# Substitutions in a minibinder against an FMN reductase-like protein

The target was an NADPH-dependent FMN reductase-like domain-containing protein from Alphaproteobacteria.

Target sequence: MAVTIFDQREVTLPLHDSVWHKTPEQNPDTGVRKLVQLAEQADAFVLASPIYHNGPSGVLKNALDHLAIKHFAYKPVGLISHGGNRTSQAVDQMRIWVRGLLGHAITTQICTQNGDFEAGGTDDPRISNRKRTIPRTCSLNGE

Starting binder, 63 residues: ELRVLIILDSNFRKLRDIARSHSARPLYAEIALEARRRRGDDGGDDRRRRREDVDDLLRALAR

The predicted pose of the binder on its target:
């Protein structure tokens, strides 16, 4: 398995310009062309975002705006979020975006909160997984 | 060979630590399994292959 990380701390994408909507691979920005090439070659995706205002970051949405149905169609997508409180709201919105791209968002997801990383607690900073059923919060015990 | 693209947000350093955690292993196992099924190359479910796929994902995130 070959794994590539597109880390937007290392690559800054311009805001999507609709002039390139049908021809994203021809975008003048090198970072956008790299993202498009990687997405075209990918068999699966993992999307990771902080929770901002009950949703994913604008930075993640902008990356997806450079991509199209042909990049995602019928490919599995894993979803990860982190916020001050452990909620599924950002993941729930990412599932809507993935559906619009005809991607297959898998049932397993990861939602974390700040308390999972506190040094004085007994909580493991590791994230726990929720399968098939998603209550209001995800478990974080990693067991 | 299967190719997985991980898209990370720019402003949150904890995402890599979260993605690397032991709790993320079931997500990685499921993503690898579904990707292989979609390609028709799962050849039957191999426990060693599943572990290797998860380890590949975790190693990529360690960098």
């Amino acid at each position: 398995m070959a794994v590539t990380i597109f880390d937007q701390r290392e690559v800054t994408l311009p805001l999507h310009d609709s002039v390139w909507h049908k021809t994203p691979e021809q975008n003048p920005d090198t970072g956008v062309r790299k993202l498009v090439q990687l997405a075209e070659q990918a068999d699966a995706f993992v999307l990771a975002s902080p929770i901002y205002h009950n949703g994913p970051s604008g930075v993640l949405k902008n990356a997806l705006d450079h991509l199209a149905i042909k990049h995602f169609a019928y490919k599995p997508v894993g979803l990860i979020s982190h916020g001050g409180n452990r909620t599924s709201q950002a993941v729930d919105q990412m599932r809507i975006w993935v559906r619009g791209l005809l991607g297959h968002a898998i049932t397993t997801q990861i939602c974390t909160q700040n308390g999972d990383f506190e040094a004085g607690g007994t909580d493991d900073p590791r994230i726990s997984n929720r399968k098939r059923t998603i209550p209001r919060t995800c478990s974080l015990n990693g067991e | 060979e299967l190719r997985v693209l991980i898209i990370l947000d720019s402003n949150f350093r904890k995402l890599r630590d979260i993605a690397r955690s032991h709790s993320a292993r079931p997500l990685y196992a499921e993503i690898a399994l579904e990707a292989r099924r979609r390609r028709g190359d799962d050849g039957g479910d191999d426990r060693r292959r599943r572990r290797e796929d998860v380890d590949d994902l975790l190693r990529a995130l360690a960098r």

The binder's single strand, residues 3 to 9, lay between two target strands, making backbone hydrogen bonds with Ala2 to Gln8 on one side and Asp43 to Ala48 on the other. Its first helix reached target His82 and Phe117, its second lay over Pro76, Gly78 and Ile106 to Ile110, and its third covered the target's N-terminus.

All structures here are models, and every statement about binding is a prediction computed from them rather than a measurement. Each trial was compared with the parent sequence, the best design up to that point.

## Trial 1: Ile7Leu/Arg16Lys/Leu27Gln

With Ile7Leu/Arg16Lys/Leu27Gln, computed binding fell sharply. Binder Leu7 kept the strand pairing, but Lys16 lost arginine's salt bridge to target Asp7. Gln27 hydrogen-bonded to the backbone of target Leu79 and Thr108, yet put a polar amide beside Ile106 and Ile110. The missing bridge and the cost of burying that amide may both have contributed.

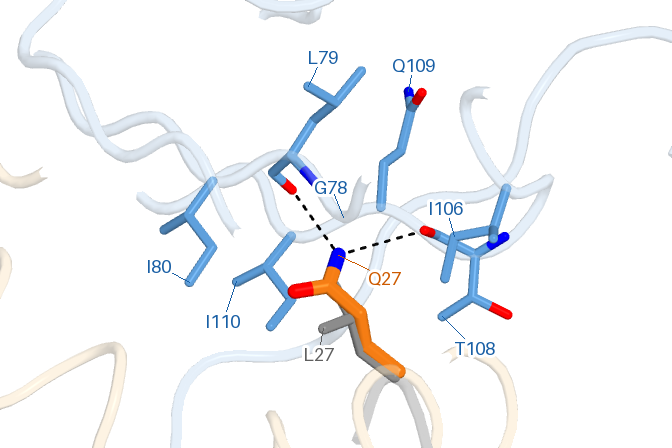
Leu27Gln near target Leu79, Thr108 and Ile110, with the old side chain gray, the new one orange and target residues blue. The close-ups each come from a single predicted structure, whose polar contacts are dashed; only those that persist from model to model count as bonds in the text.

## Trial 2: Leu2Tyr/Pro26Leu

Leu2Tyr/Pro26Leu ranked worse. Binder Tyr2 retained leucine's contacts and added target Ala44, while position 26 only grazed target Thr108 before and after. Neither local change explains the decline, although binder Arg16 again lost its salt bridge to target Asp7.

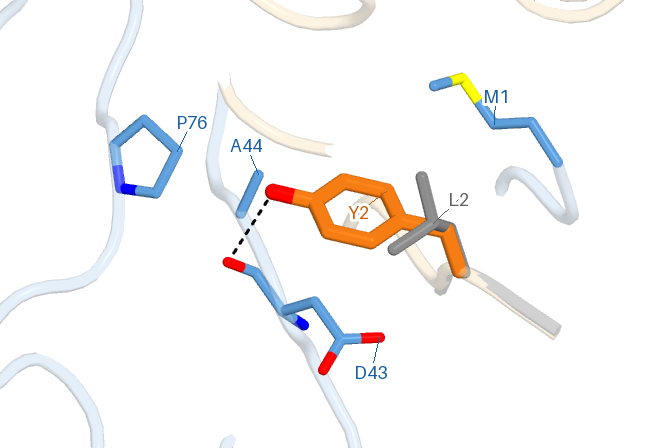
Leu2Tyr beside target Met1, Asp43 and Ala44.

## Trial 3: Glu1Met/Ile6Val/Asp9Trp

Predicted affinity was lower for Glu1Met/Ile6Val/Asp9Trp. Binder Met1 lacked glutamate's hydrogen bond to the target's first residue, and Val6 no longer reached target Val3. At the strand's end, Trp9 gave up aspartate's hydrogen bonds to target Ser57 and the Ala48 backbone, leaning instead against Gln8, Arg9 and Tyr52. The bulky ring may have disturbed the pairing, but its effect was not isolated.

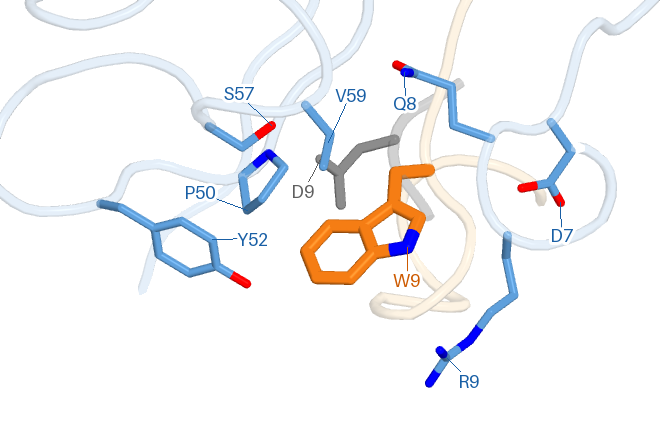
Asp9Trp among target Gln8, Arg9, Tyr52 and Ser57.

## Trial 4: Asp53Tyr/Asp56Leu

Asp53Tyr/Asp56Leu left computed binding about level. Both aspartates, in the binder's third helix, had touched target Met1. Tyr53 now met target Tyr74, and Leu56 had no consistent partner. The original contacts appeared replaceable, and the parent sequence was retained.

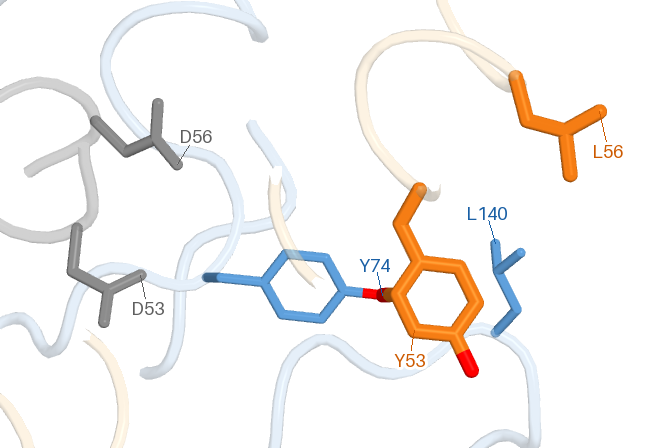
Asp53Tyr/Asp56Leu with target Tyr74 and Leu140, the old binder superimposed on the new pose.

## Trial 5: Tyr28Lys

Tyr28Lys was expected to hurt binding. The tyrosine, in the binder's second helix, had only brushed target Ile80, and lysine made no lasting contact. So small a loss hardly explains the result, though the ring may also have supported the binder's own fold.

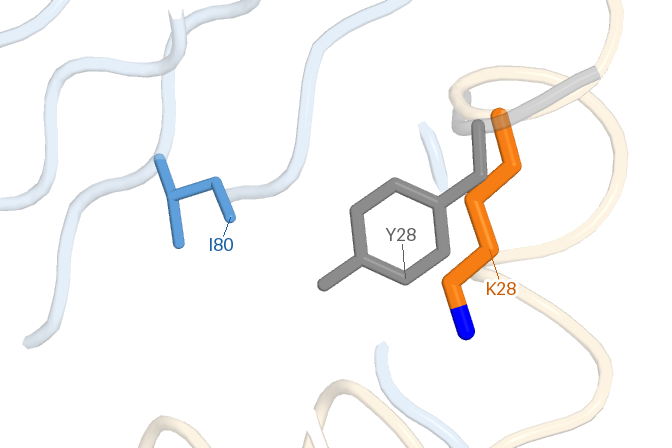
Tyr28Lys near target Ile80.

## Trial 6: Ala19Tyr

Ala19Tyr ranked about the same and was not kept. In the binder's first helix, alanine had scarcely reached target Ile80, whereas tyrosine rested against target Ile5. There was evidently room for a ring, but no clear reward for it.

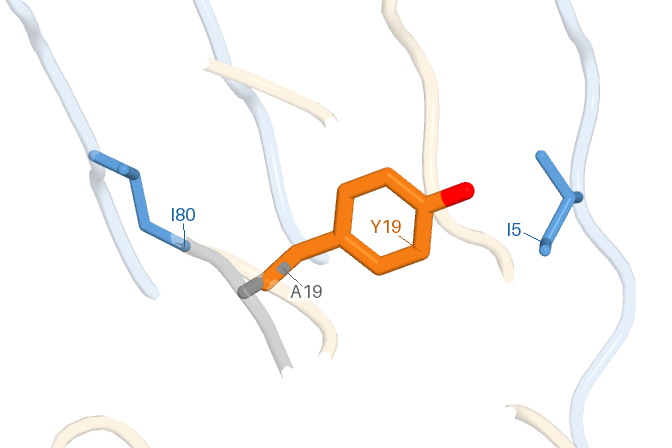
Ala19Tyr with target Ile5 and Ile80.

## Trial 7: Arg3Met/Ile6Arg

Computed binding went down with Arg3Met/Ile6Arg. Both binder positions kept their backbone hydrogen bonds, and Met3 exchanged contact with target Gln41 for Ala42. Arg6 placed a charged side chain against the nonpolar target residues Ile5 and Val46, a plausible penalty, although removing Arg3 could also have mattered.

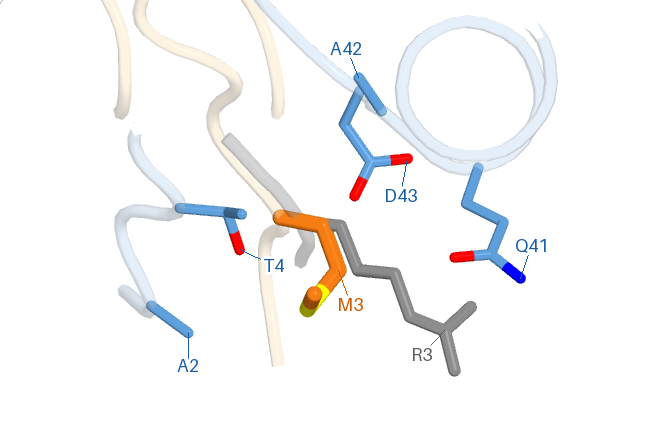
Arg3Met beside target Gln41, Ala42 and Asp43.

## Trial 8: Leu27Ile

Leu27Ile made little difference to predicted affinity. Binder residue 27 stayed against target Thr108, Gln109 and Ile110, trading Gly78 for Ile106. In this setting either hydrophobic isomer seemed adequate, and leucine remained.

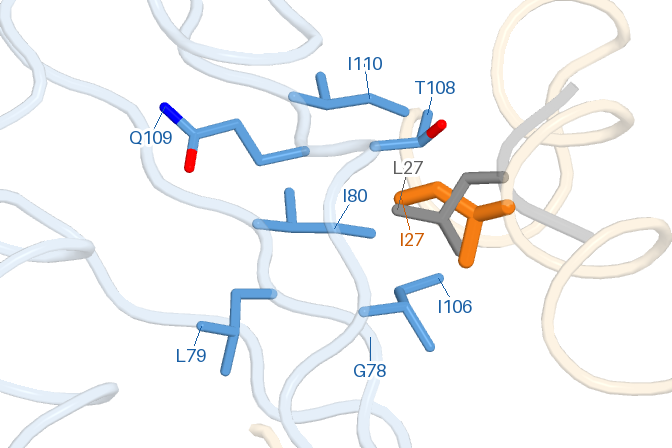
Leu27Ile among target Gly78, Ile106, Thr108 and Ile110.

## Trial 9: Ile6Val

Ile6Val alone ranked better and became the parent sequence. Binder Val6 lost contact with target Val3 but kept Ile5, Val46 and the backbone bonds to Thr4 and Phe6. Its neighbor Ile7 newly reached target Leu35 and Leu60, though those contacts had also appeared in unimproved variants. Valine favors strands and may simply have fitted more easily. The decline in trial 3 therefore probably came from the accompanying substitutions.

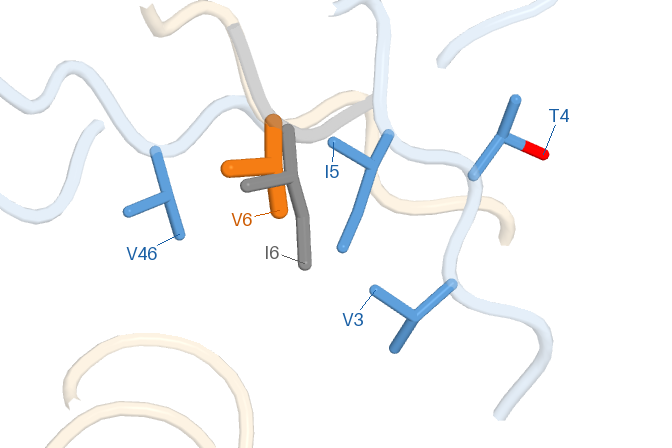
Ile6Val beside target Val3, Ile5 and Val46.

## Trial 10: Leu5Tyr/Ser10Gly/Glu34Gln

The Leu5Tyr/Ser10Gly/Glu34Gln variant had lower predicted affinity. Binder Tyr5 added target Phe6 and Leu35 to leucine's contacts, which included Leu38, Ala39 and Phe45. Gly10 lost serine's side-chain hydrogen bond to target Asp7, while Gln34 stayed against target Pro76 and His104. Crowding at position 5 or a looser loop at position 10 could have outweighed the added contacts.

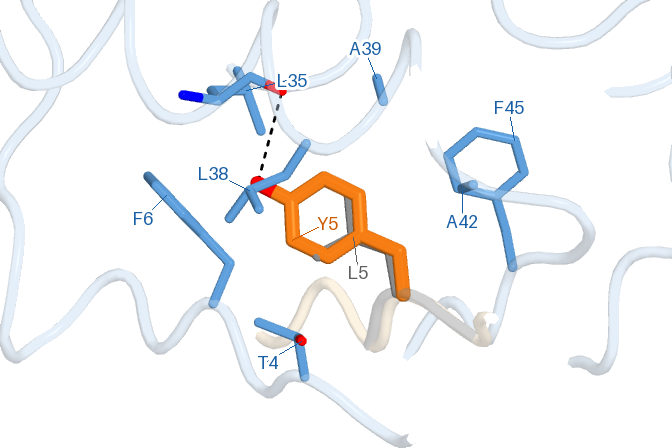
Leu5Tyr among target Phe6, Leu35, Leu38 and Phe45.

## Trial 11: Val4Ser

Val4Ser ranked far worse. Like valine, binder Ser4 touched target Met1 and Ala44 and paired with the backbone of Ala2 and Thr4. Since the partners were unchanged, the likely cause was chemical: serine offers less nonpolar surface and has a weaker preference for strands.

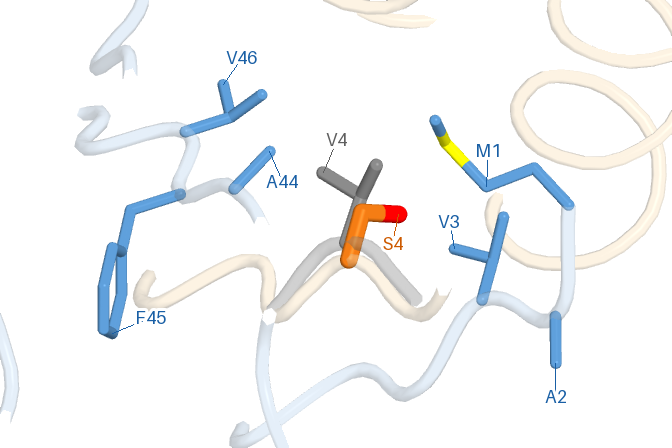
Val4Ser near target Met1, Ala2 and Ala44.

## Trial 12: Val4Met/Arg16Lys

Val4Met/Arg16Lys lowered computed binding. Binder Met4 remained nonpolar and extended to target Val46, but lacked valine's branched shape. Lys16 lost the salt bridges that arginine made in this parent sequence with target Asp7 and Glu10. As in trial 1, keeping the charge did not preserve the pairing, though neither trial tested lysine alone.

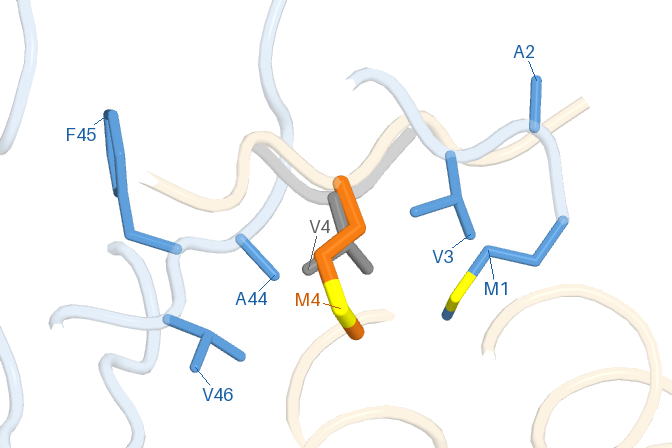
Val4Met near target Met1, Ala44 and Val46.

## Trial 13: Phe12Asp/Lys14Arg/Ile18Ala

Predicted affinity rose with Phe12Asp/Lys14Arg/Ile18Ala, and all three were carried forward. Binder Asp12 kept target Pro50 but lost Tyr52, and Arg14, like lysine, lay against target His82 and Phe117. Ala18 retained only Thr112 from a target patch that had included Ile80, Ile110 and Phe117. Meanwhile, binder Asp17 gained target Phe117, and binder Ser21 and His22 reached target Asp123. Less bulk may have let the first helix settle differently, but no single substitution can be credited.

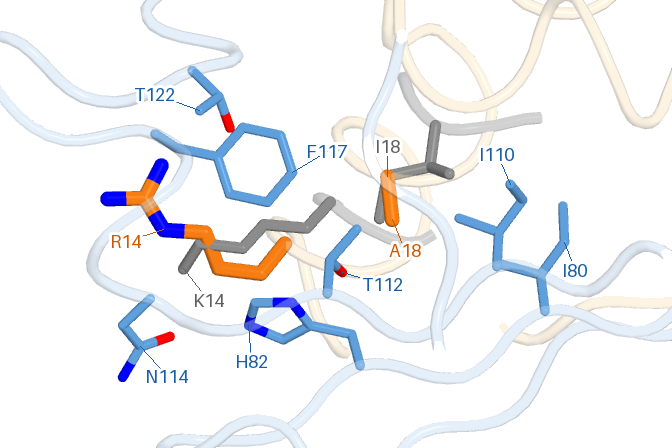
Lys14Arg/Ile18Ala with target Ile80, His82, Thr112 and Phe117.

## Trial 14: Ile7Phe/Tyr28Lys

Ile7Phe/Tyr28Lys was expected to hurt binding severely. Binder Phe7 extended beyond isoleucine's reach into a hydrophobic cluster including target Leu35, Phe45, Leu60 and Leu67, possibly overfilling it. Lys28 lost the contacts that tyrosine had by now formed with target Val46 and Ile80. Because Tyr28Lys was already unfavorable alone, phenylalanine's share of the loss was uncertain.

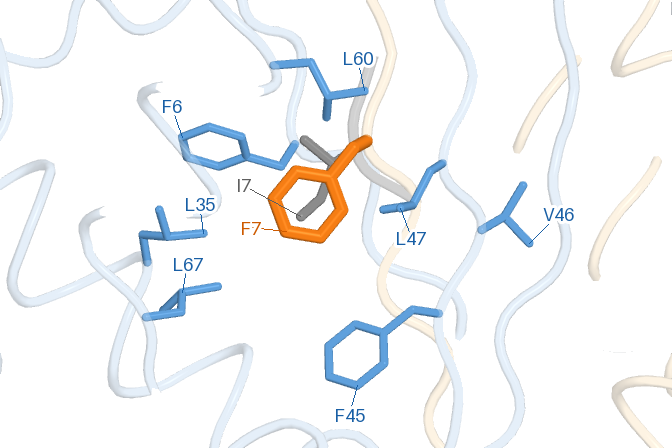
Ile7Phe among target Leu35, Phe45, Leu47, Leu60 and Leu67.

## Trial 15: Leu27Ile

On the current parent sequence, Leu27Ile ranked worse. Binder Leu27 had come to touch target Ile80 as well as Gly78, and isoleucine reached neither, shifting toward Gln109. The contrast with trial 8 suggested that leucine's shape mattered more once the surrounding packing had changed.

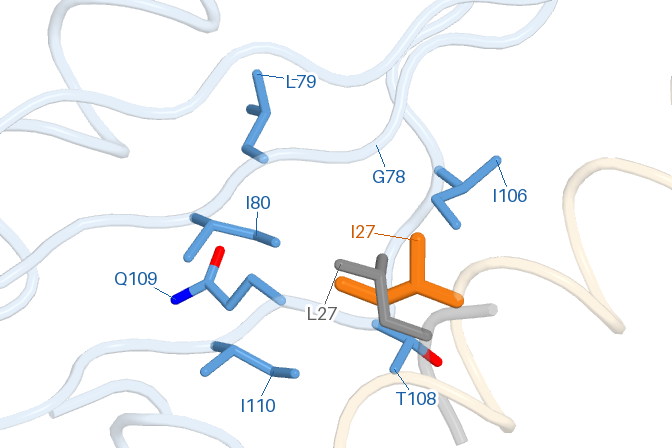
Leu27Ile with target Gly78, Ile80, Gln109 and Ile110.

## Trial 16: Ser23Ala/Ile31Val

Computed binding went up with Ser23Ala/Ile31Val, and both were kept. In the binder's second helix, Ala23 gave up serine's hydrogen bonds to target Asp123 and only skimmed Ile110. Val31 held target Ile106 but withdrew from Ala44, Pro76 and Val77. These losses do not explain the gain. Alanine's helix preference or relief of crowding at position 31 may have contributed.

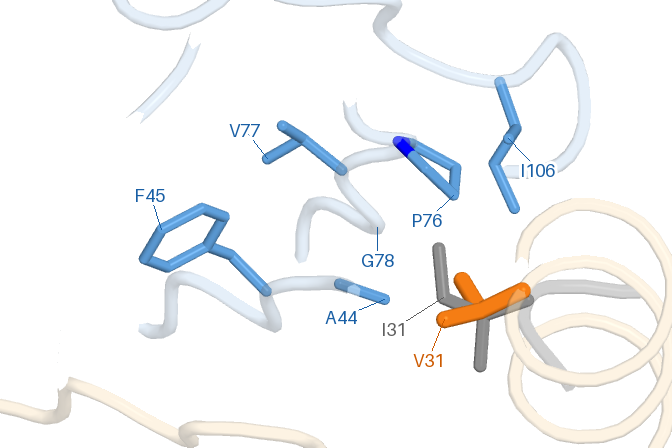
Ile31Val near target Ala44, Pro76, Val77 and Ile106.

## What the predictions favor at this site

The best design combined Ile6Val, Phe12Asp, Lys14Arg, Ile18Ala, Ser23Ala and Ile31Val. It ranked far better than the starting binder, and its interface was predicted with confidence.

Final binder: ELRVLVILDSNDRRLRDAARSHAARPLYAEVALEARRRRGDDGGDDRRRRREDVDDLLRALAR

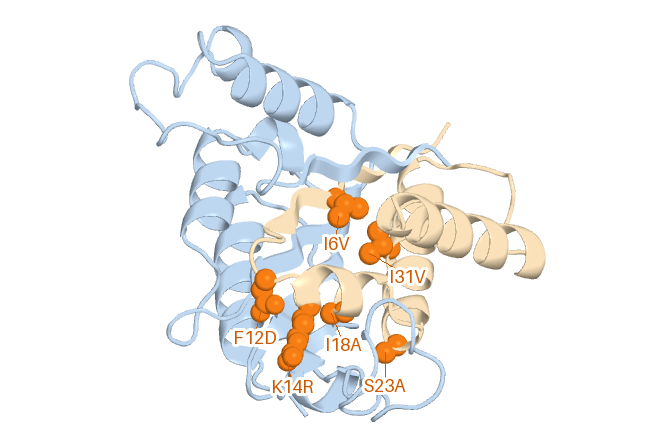
The final complex, with the target pale blue, the binder pale orange and side chains that differ from the start shown as orange spheres.

The predictions favor a binder strand that pairs with both neighboring target strands and carries moderately sized nonpolar side chains. The clearest evidence supported valine at binder positions 4 and 6. Leu5 and Ile7 faced the target's hydrophobic cluster around Leu35, Leu38 and Leu47, and variants with aromatic rings there ranked lower, always alongside other substitutions.

Around the strand, the preferred models kept binder Asp9 bonded to target Ser57, Ser10 and Arg16 engaging target Asp7, Leu27 against target Gly78 and Ile110, and Tyr28 over target Val46 and Ile80. Smaller side chains at binder positions 12, 18, 23 and 31 accompanied predicted gains, though only in combination.

The substitutions to avoid are serine at binder position 4, lysine at 28, isoleucine at 27 in the later packing and, less certainly, arginine at 6 and lysine at 16. Added bulk never improved the ranking by itself, so the models appear to favor a compact fit with the strand pairing intact.